# A nanobody at the tryptophan patch of sigma-24

A tryptophan sits on a helix of RNA polymerase subunit sigma-24 from Bacillales, offering a binder its broad, flat ring. Here a nanobody covers that helix and reaches a loop from later in the chain. All structures and binding outcomes are computational estimates, and none has been measured.

Target sequence: MIKAIKDSIMLKKIKEKDIDAVLSWFEARKSKFYKIGWAYLKNHHDVEDVFHNTILKVHDHIDTLKQDRYFETWVTSIFINECRDIYRRNKRRQQENAIEGSEAGQHPSDRLDLLDALDQVDEKFREPILLKYIQGFSQEEIAGILGLPLGTVKSRIYRGLLILRKEYGGAGHDMQ

Starting nanobody: EVQLVESGGGLVQAGGSLRLSCVASGITFDGYQTAWYRQPPGNERDWVATIFGGITNYADSVKGRFTVSRDNAKNTLYLQMNSLEPEDTATYYCWDVINNIWGQGTLVTVSS

This is the structural model for those sequences.
Amino acid sequence: MIKAIKDSIMLKKIKEKDIDAVLSWFEARKSKFYKIGWAYLKNHHDVEDVFHNTILKVHDHIDTLKQDRYFETWVTSIFINECRDIYRRNKRRQQENAIEGSEAGQHPSDRLDLLDALDQVDEKFREPILLKYIQGFSQEEIAGILGLPLGTVKSRIYRGLLILRKEYGGAGHDMQ
Amino acid sequence: EVQLVESGGGLVQAGGSLRLSCVASGITFDGYQTAWYRQPPGNERDWVATIFGGITNYADSVKGRFTVSRDNAKNTLYLQMNSLEPEDTATYYCWDVINNIWGQGTLVTVSS
């Protein structure tokens, strides 16, 4: 309740082009967004660039968003697309340098934490899982964030969870 | 009774340009996420472009050649397609993501 009232006041200020309100909105949610950014980029400065670029886009384009109920999914879609852009840039550099097996965070142990396990999943399956389990979005909201049909979101989550289940099958209790 | 109607498809030579339109009725495009998809002959629908609150995103295969835009006064979404290639041949669909409403599609054929 108090958070919902603060969010409503914050959005009003954001729509009045108050950039500090945008910063405050992100500060309250920084841990969750940072986890998403880290899952794509594994680089603090790249994640900071995503936050910066996203904040500027929100500020510059908020007057184009006519329905307040879509604000969080709209901001998250901007953040995800900034992550994708840097991820693809980084992937091209990695391929050009022919670097193999140099991925940070590779673990030889039988136990992987969730973020390390997500590195084993193809990006198209990883994204909806991050949004569902790190951010807590519904499948309908994820469809809106990613611009995908709901059936596609459901299928990708299901298939991604099968891959993750194989990664956690020997550890069982880590998923609790 | 939400409807999306695409138009502007046709036959065009490689290197040419075409503008697709998607007119909405029963909803407004202002603030809603709308996308363009295409279905090449014998293939699945592929994402082309998205517009959500003034922010645009494109598939890598069309980036720099295609531009999505919206005219709120006409309740119309556009796809400007430049430097067309034969592999752009497809039925193009407009999609309202929130309401899960697809148009019937407009065929684009790019000849070599």
């Amino acid at each position: 309740m108090i958070k919902a009232i603060k969010d409503s006041i914050m959005l009003k200020k954001i729509k009045e082009k108050d950039i500090d309100a945008v910063l405050s909105w992100f500060e309250a949610r920084k841990s969750k967004f940072y986890k998403i950014g880290w899952a794509y980029l594994k680089n603090h400065h790249d994640v900071e660039d995503v936050f910066h670029n996203t904040i500027l886009k929100v500020h510059d384009h908020i007057d184009t968003l006519k329905q307040d109920r879509y604000f969080e999914t709209w901001v998250t879609s901007i953040f995800i697309n900034e992550c994708r852009d840097i991820y693809r840039r980084n992937k091209r550099r990695q391929q050009e340098n022919a670097i193999e097996g140099s991925e940070a965070g590779q673990h030889p142990s039988d136990r992987l934490d969730l973020l390390d396990a997500l590195d084993q999943v193809d990006e198209k399956f990883r994204e909806p899982i991050l949004l569902k389990y790190i951010q807590g979005f519904s499948q309908e909201e994820i469809a809106g964030i990613l611009g995908l049909p709901l059936g596609t979101v459901k299928s990708r989550i299901y298939r991604g969870l099968l891959i993750l289940r194989k990664e956690y099958g020997g550890a069982g209790h880590d998923m609790q | 009774e939400v409807q999306l109607v695409e138009s502007g498809g046709g036959l065009v030579q490689a290197g040419g340009s075409l503008r697709l339109s998607c007119v909405a009725s029963g909803i407004t495009f202002d603030g809603y996420q709308t996308a363009w998809y295409r279905q090449p002959p014998g293939n699945e629908r592929d994402w082309v472009a998205t517009i959500f609150g003034g922010i645009t995103n494109y598939a890598d295969s069309v980036k720099g050649r295609f531009t999505v835009s919206r005219d709120n006064a006409k309740n119309t979404l556009y796809l400007q397609m430049n430097s067309l290639e034969p592999e752009d041949t497809a039925t193009y669909y407009c999609w309202d993501v929130i309401n899960n409403i697809w148009g019937q599609g407009t065929l684009v054929t790019v000849s070599s």

Numbering runs sequentially along each chain, not by an antibody scheme. The nanobody's CDR2 loop lies against that tryptophan, the target's Trp74. CDR1 meets the target's Lys66 and Tyr70, and CDR3 rests on its Gly147–Pro149 loop. Every swap is in the nanobody, and each trial is compared with the working design, the best so far.

## CDR1 and CDR2 around Trp74

What does G53V/N57H do in CDR2?

Result: The variant is a much poorer predicted binder, with no reliable pose. Originally, Gly53 hydrogen-bonds through its backbone to the target's Thr64, and Asn57 rests on the target's Asn81. A branched valine may crowd the loop, though the histidine could also be responsible.

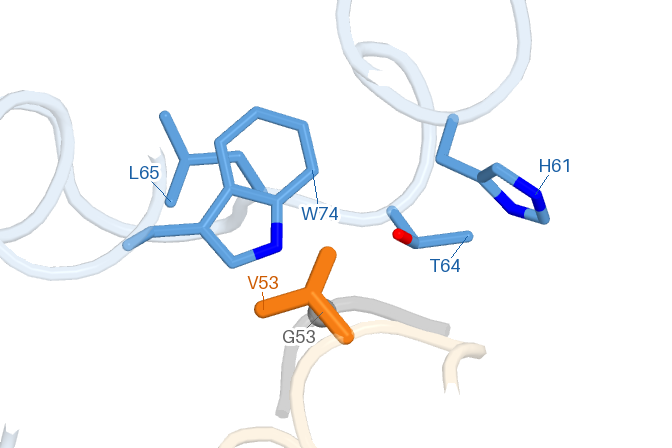
G53V near target His61, Thr64 and Trp74, with the old side chain gray, the new one orange and target residues blue. Each close-up shows one of several predicted models, with close polar atoms joined by dashes; some don't hold up in repeat predictions, and the text doesn't count them.

How does Y32H/F52Y, spanning CDR1 and CDR2, fare?

Result: This is a far poorer predicted binder, and its placement is uncertain. The starting Tyr32 lies against the target's Tyr70, while Phe52 covers target Thr73, Trp74 and Ser77. Both positions stay aromatic, so a ring at each is evidently not enough.

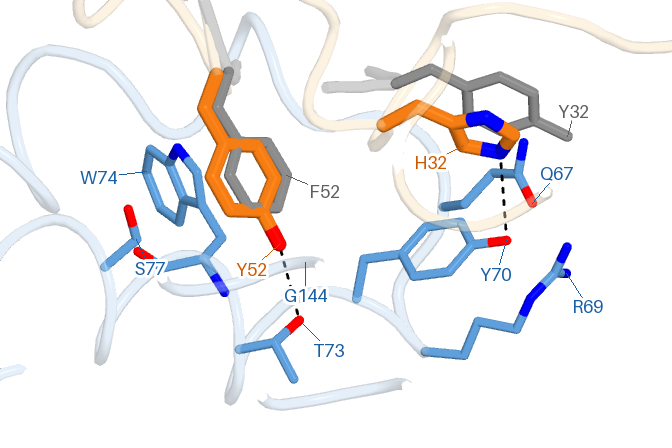
Y32H/F52Y beside target Tyr70, Thr73, Trp74 and Ser77.

What about Y32Q/N57D?

Result: The pair makes a poorer predicted binder. Gln32 only grazes the target's Gln67 and Tyr70, while Asp57 trades contact with target Asn81 for a salt bridge to target Arg84. The charge pair may not repay the lost aromatic packing.

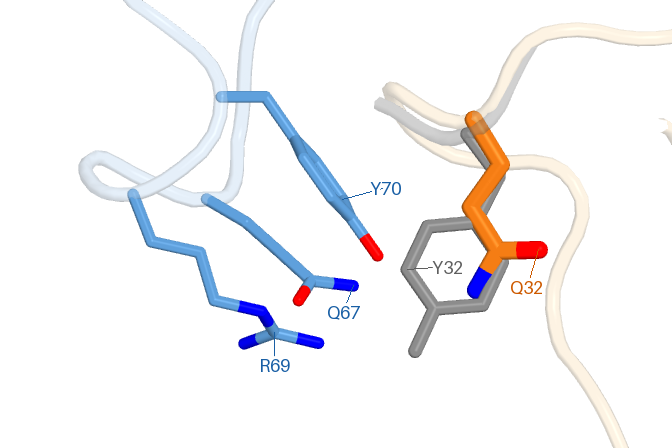
Y32Q beside target Gln67, Arg69 and Tyr70.

What happens with Q33R/F52I/G53D?

Result: We get a much poorer predicted binder that finds no convincing pose. The swaps remove Gln33, which hydrogen-bonds to the backbone of target Gly144, take the ring off target Trp74, and put a charge beside target Thr64. Any of these could hurt.

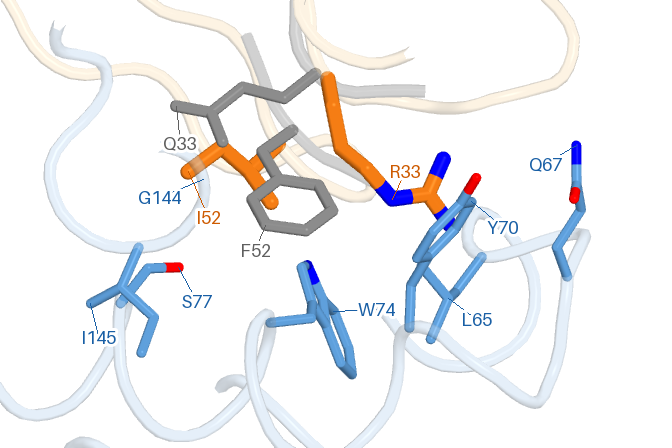
Q33R and F52I laid onto the working design's pose, near target Tyr70, Trp74 and Gly144.

And F52N/I55F, both in CDR2?

Result: The outcome is a far poorer predicted binder, with no dependable model of the complex. Polar asparagine is an unlikely substitute for Phe52's ring. Phenylalanine may also be too bulky where Ile55 nestles among the target's Lys57, His61, Trp74 and Ile78.

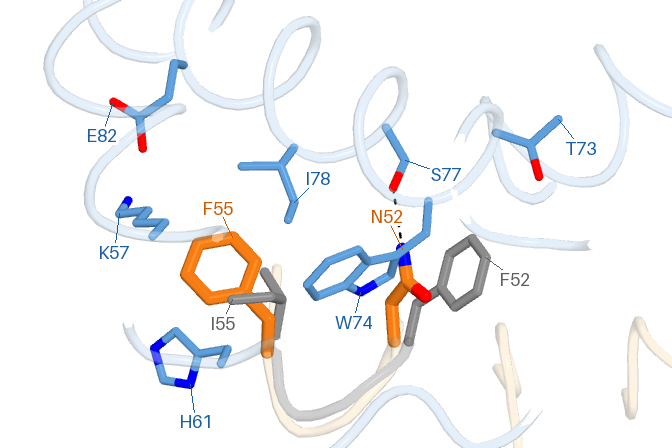
F52N/I55F among target His61, Trp74, Ser77 and Ile78.

## From Gly144 to Leu150, and across to CDR2

What does Q33V do alone in CDR1?

Result: It yields a poorer predicted binder. Valine still touches the target's Gly144 but cannot replace glutamine's hydrogen bond to that backbone. Asn57 gains a hydrogen bond to target Asn81, while Ile55 and Trp95 lose some packing. The position seems to prefer a polar partner for the target's backbone.

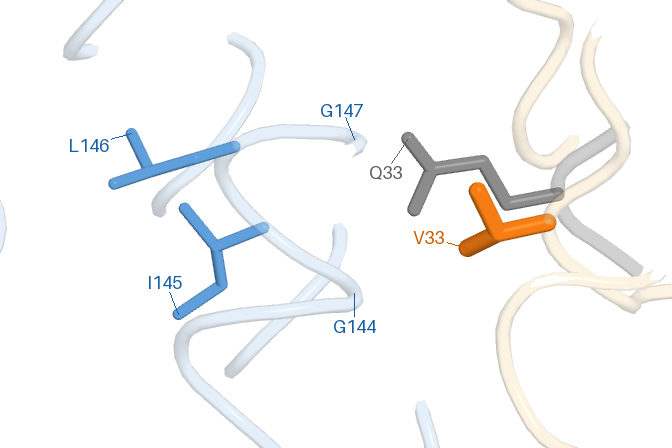
Q33V beside target Gly144, Ile145 and Gly147.

How does F52Y/W95F/N100D, across CDR2 and CDR3, compare?

Result: This is a better predicted binder, and it becomes the working design. Tyr52 shifts from the target's Thr73 and Trp74 toward Ser77 and Ile78, hydrogen-bonding to Asn81. The nanobody's Tyr32 takes up the vacated contacts.

The smaller Phe95 keeps the target's Leu148 and Pro149 but gives up Gly147. Asp100 brushes target Pro149 and Leu150, where asparagine had no steady contact. No single swap can take the credit, but F52Y is tolerated here, which casts suspicion on Y32H in their earlier pairing.

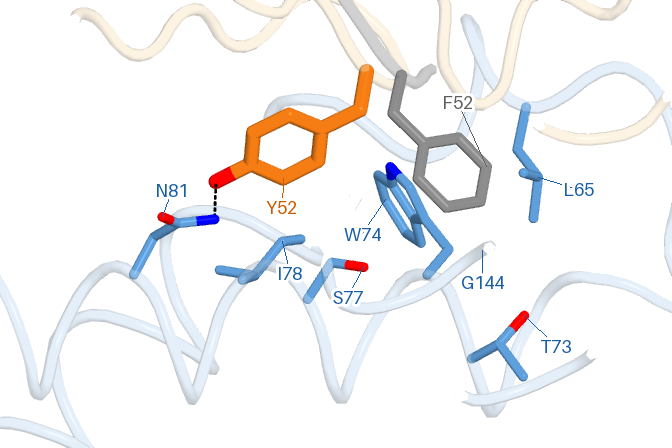
F52Y among target Trp74, Ser77, Ile78 and Asn81.

What follows from Y52I alone?

Result: Isoleucine gives a much poorer predicted binder with no trustworthy pose. It cannot make tyrosine's hydrogen bond to the target's Asn81, but neither could the starting phenylalanine. The likelier loss is the flat ring against the helix.

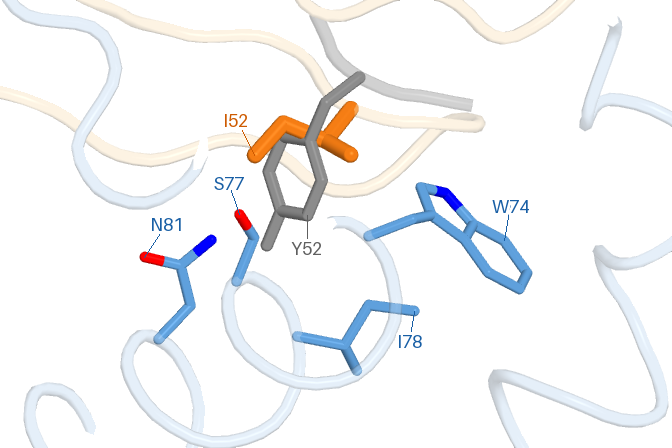
Y52I near target Trp74, Ser77, Ile78 and Asn81.

What does G54H do in CDR2?

Result: The variant is a far poorer predicted binder and cannot be placed reliably. Gly54 only skims the target's His61 and Thr64, so its contacts explain little. The turn may need glycine's backbone freedom, or lack room for a side chain.

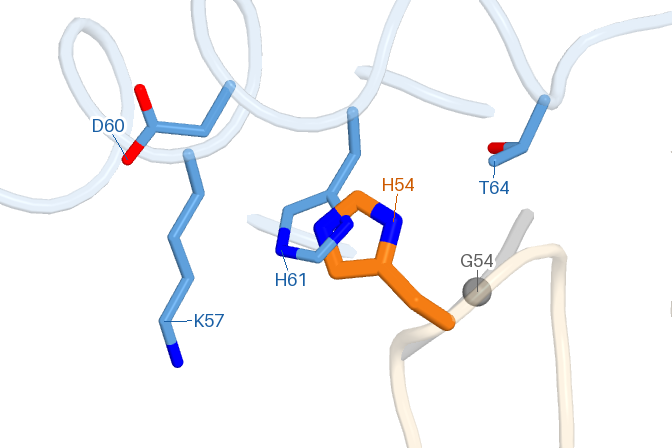
G54H laid onto the working design's pose, near target His61 and Thr64.

How about F95Y in CDR3?

Result: One added hydroxyl makes a much poorer predicted binder. Tyr95 keeps the target's Pro149 and hydrogen-bonds to the Leu150 backbone, but leaves Leu148. Meanwhile, Tyr52 moves from target Ile78 to Trp74. Losing hydrophobic packing may matter, though these shifts hardly explain so large a drop.

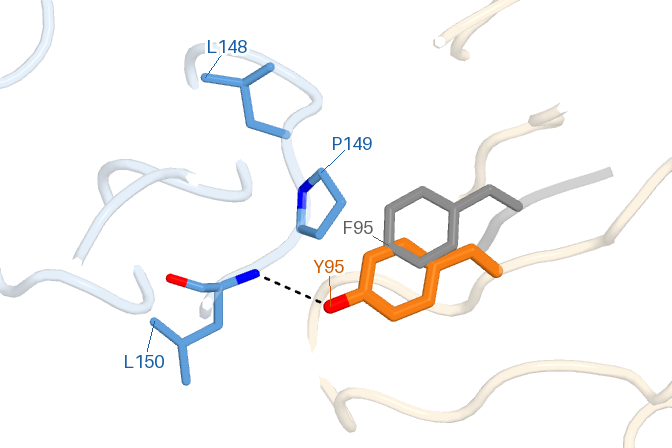
F95Y against target Leu148, Pro149 and Leu150.

## The three CDRs across the site

What does Y32M/D100L bring?

Result: It is a far poorer predicted binder, without a credible pose. In the working design, Tyr32 touches the target's Tyr70, Thr73, Trp74 and Gly144, with hydrogen bonds that include Thr73 and Ser77. Methionine has neither ring nor hydroxyl, a plausible cause, although leucine also replaces the charged Asp100 near target Leu150.

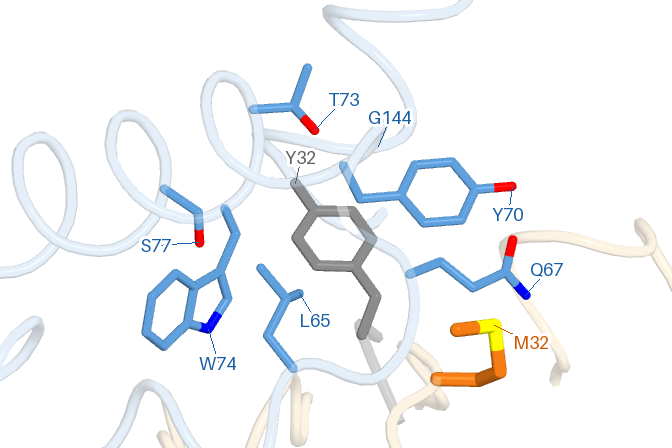
Y32M among target Tyr70, Thr73, Trp74 and Gly144.

How does G54T/I55L/F95Y fare?

Result: Together they give a much poorer predicted binder whose pose is unresolved. F95Y is already costly alone, and threonine adds a branch to the glycine turn. We learn little about leucine in Ile55's place against target His61 and Ile78.

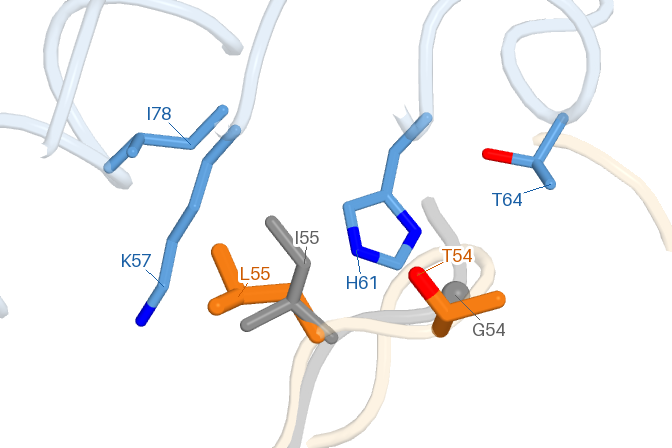
G54T and I55L laid onto the working design's pose, near target His61, Thr64 and Ile78.

What about D30F/Y32W/G54A?

Result: This too is a far poorer predicted binder, with no settled pose. Phenylalanine cannot keep Asp30's hydrogen bond to target Gln67, tryptophan lacks Tyr32's hydroxyl, and alanine restricts the CDR2 turn. Their effects cannot be separated.

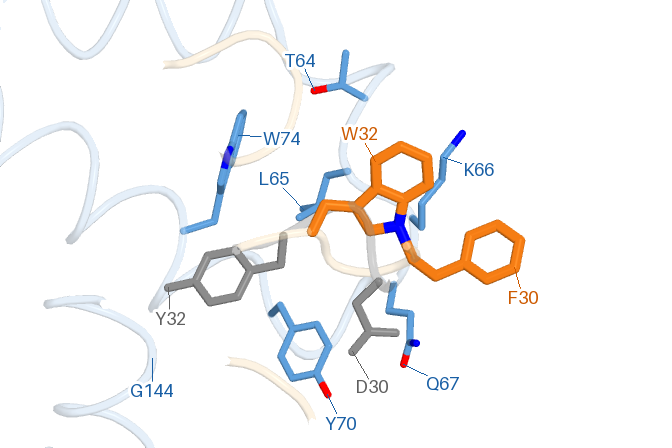
D30F and Y32W laid onto the working design's pose, near target Lys66, Gln67, Tyr70 and Trp74.

What happens with G31R/G54S/F95E, one swap per CDR?

Result: The trio makes a much poorer predicted binder, again with no clear placement. Arginine brings positive charge where Gly31 skims the target's Thr64 and positively charged Lys66. Serine replaces Gly54, and glutamate puts a charge where Phe95 covers the target's nonpolar Leu148 and Pro149. Each is a possible mismatch.

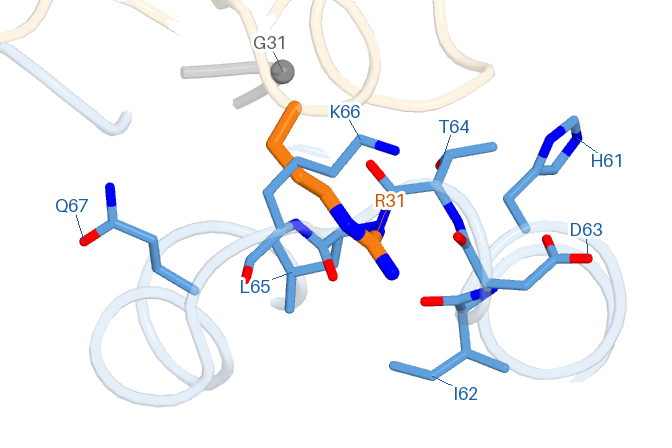
G31R laid onto the working design's pose, near target Thr64, Lys66 and Gln67.

## The pocket of His61, Tyr70 and Trp74

What does I55V do in CDR2?

Result: Trimming one carbon gives a better predicted binder, which is carried forward. Valine keeps the target's His61 and Ile78 and adds Trp74. Tyr52 takes over target Thr73 from Tyr32, which also leaves Trp74, and Asp30 settles against target Lys66. The shorter side chain may let CDR2 seat more snugly.

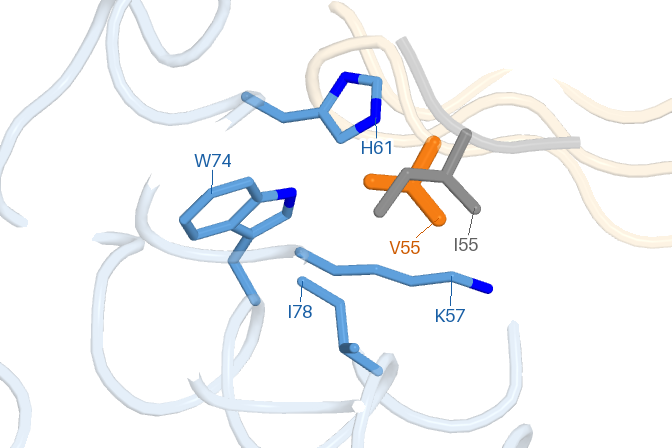
I55V among target His61, Trp74 and Ile78.

How does Y32H/G54S compare?

Result: It is a far poorer predicted binder, modelled in a different pose. His32 leaves the target's Gln67 and Tyr70 for Thr64. Ser54 hydrogen-bonds to target Asp85, whereas glycine's backbone bonded to Thr64. These new bonds reflect a rearranged interface, and either swap could be the cause.

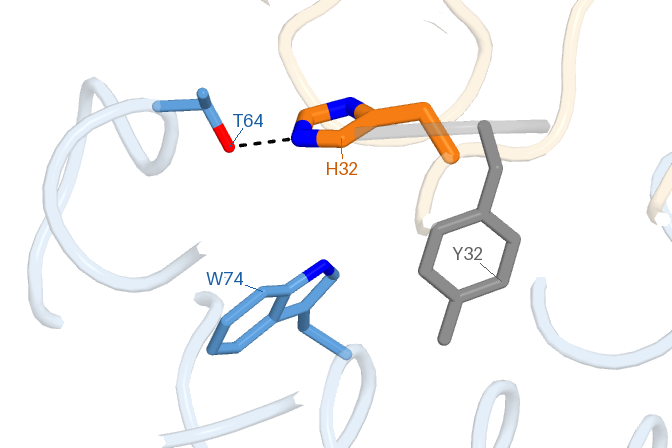
Y32H near target Thr64 and Trp74, with the working design laid onto the variant's pose.

What does Y52W/I98Y do across CDR2 and CDR3?

Result: The pair is a better predicted binder and becomes the working design. Trp52 keeps the target's Thr73, Trp74 and Ser77 and extends to Tyr70 and Gly144, though the hydrogen bond to Thr73 goes. Tyr98 only brushes target Arg69 and Tyr70, where isoleucine packed against Tyr70. Tyr32 gains target Gly144, while Gly53 loses its bond to target Thr64. The broader ring at 52 looks the likelier source of the gain, but neither swap is tested alone.

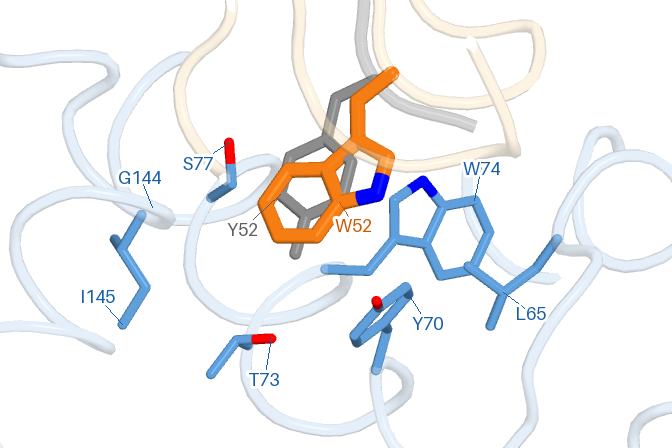
Y52W among target Tyr70, Thr73, Trp74, Ser77 and Gly144.

## What this target wants

The best design overall carries F52W/I55V/W95F/I98Y/N100D. It is a far better predicted binder than the start, and its interface is modelled with confidence.

Final nanobody: EVQLVESGGGLVQAGGSLRLSCVASGITFDGYQTAWYRQPPGNERDWVATIWGGVTNYADSVKGRFTVSRDNAKNTLYLQMNSLEPEDTATYYCFDVYNDIWGQGTLVTVSS

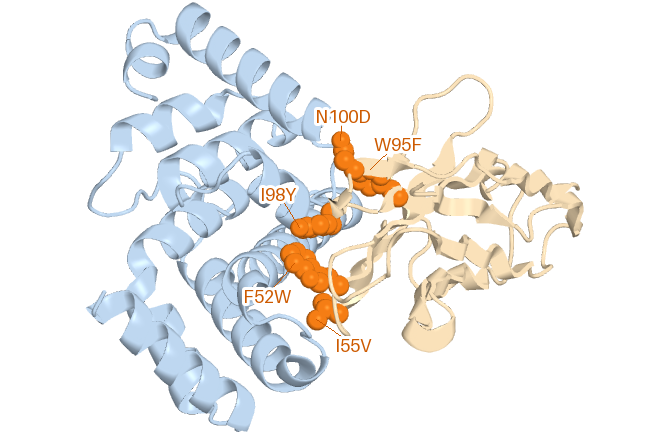
The final complex, with the target pale blue, the nanobody pale orange and side chains that differ from the start as orange spheres.

The predictions favor an aromatic ring at nanobody position 52, tryptophan in the best design, against the target's Trp74 helix. Beside it, they favor a compact valine at 55 and glycine at 54. Gly53 and Tyr32 also look worth keeping, though they are only ever replaced alongside other swaps.

Toward the target's loop, the predictions favor Gln33 for its hydrogen bond to the Gly144 backbone, and Phe95 as a nonpolar ring on Leu148 and Pro149. In the final model, Tyr37 and Asp100 hydrogen-bond to that loop's backbone, while the framework's Asp60 and Lys63 pair with target Arg92 and Asp85. These contacts are not tested individually.

The models argue against a non-aromatic residue at 52, a side chain at 54, valine at 33, and a hydroxyl on the ring at 95.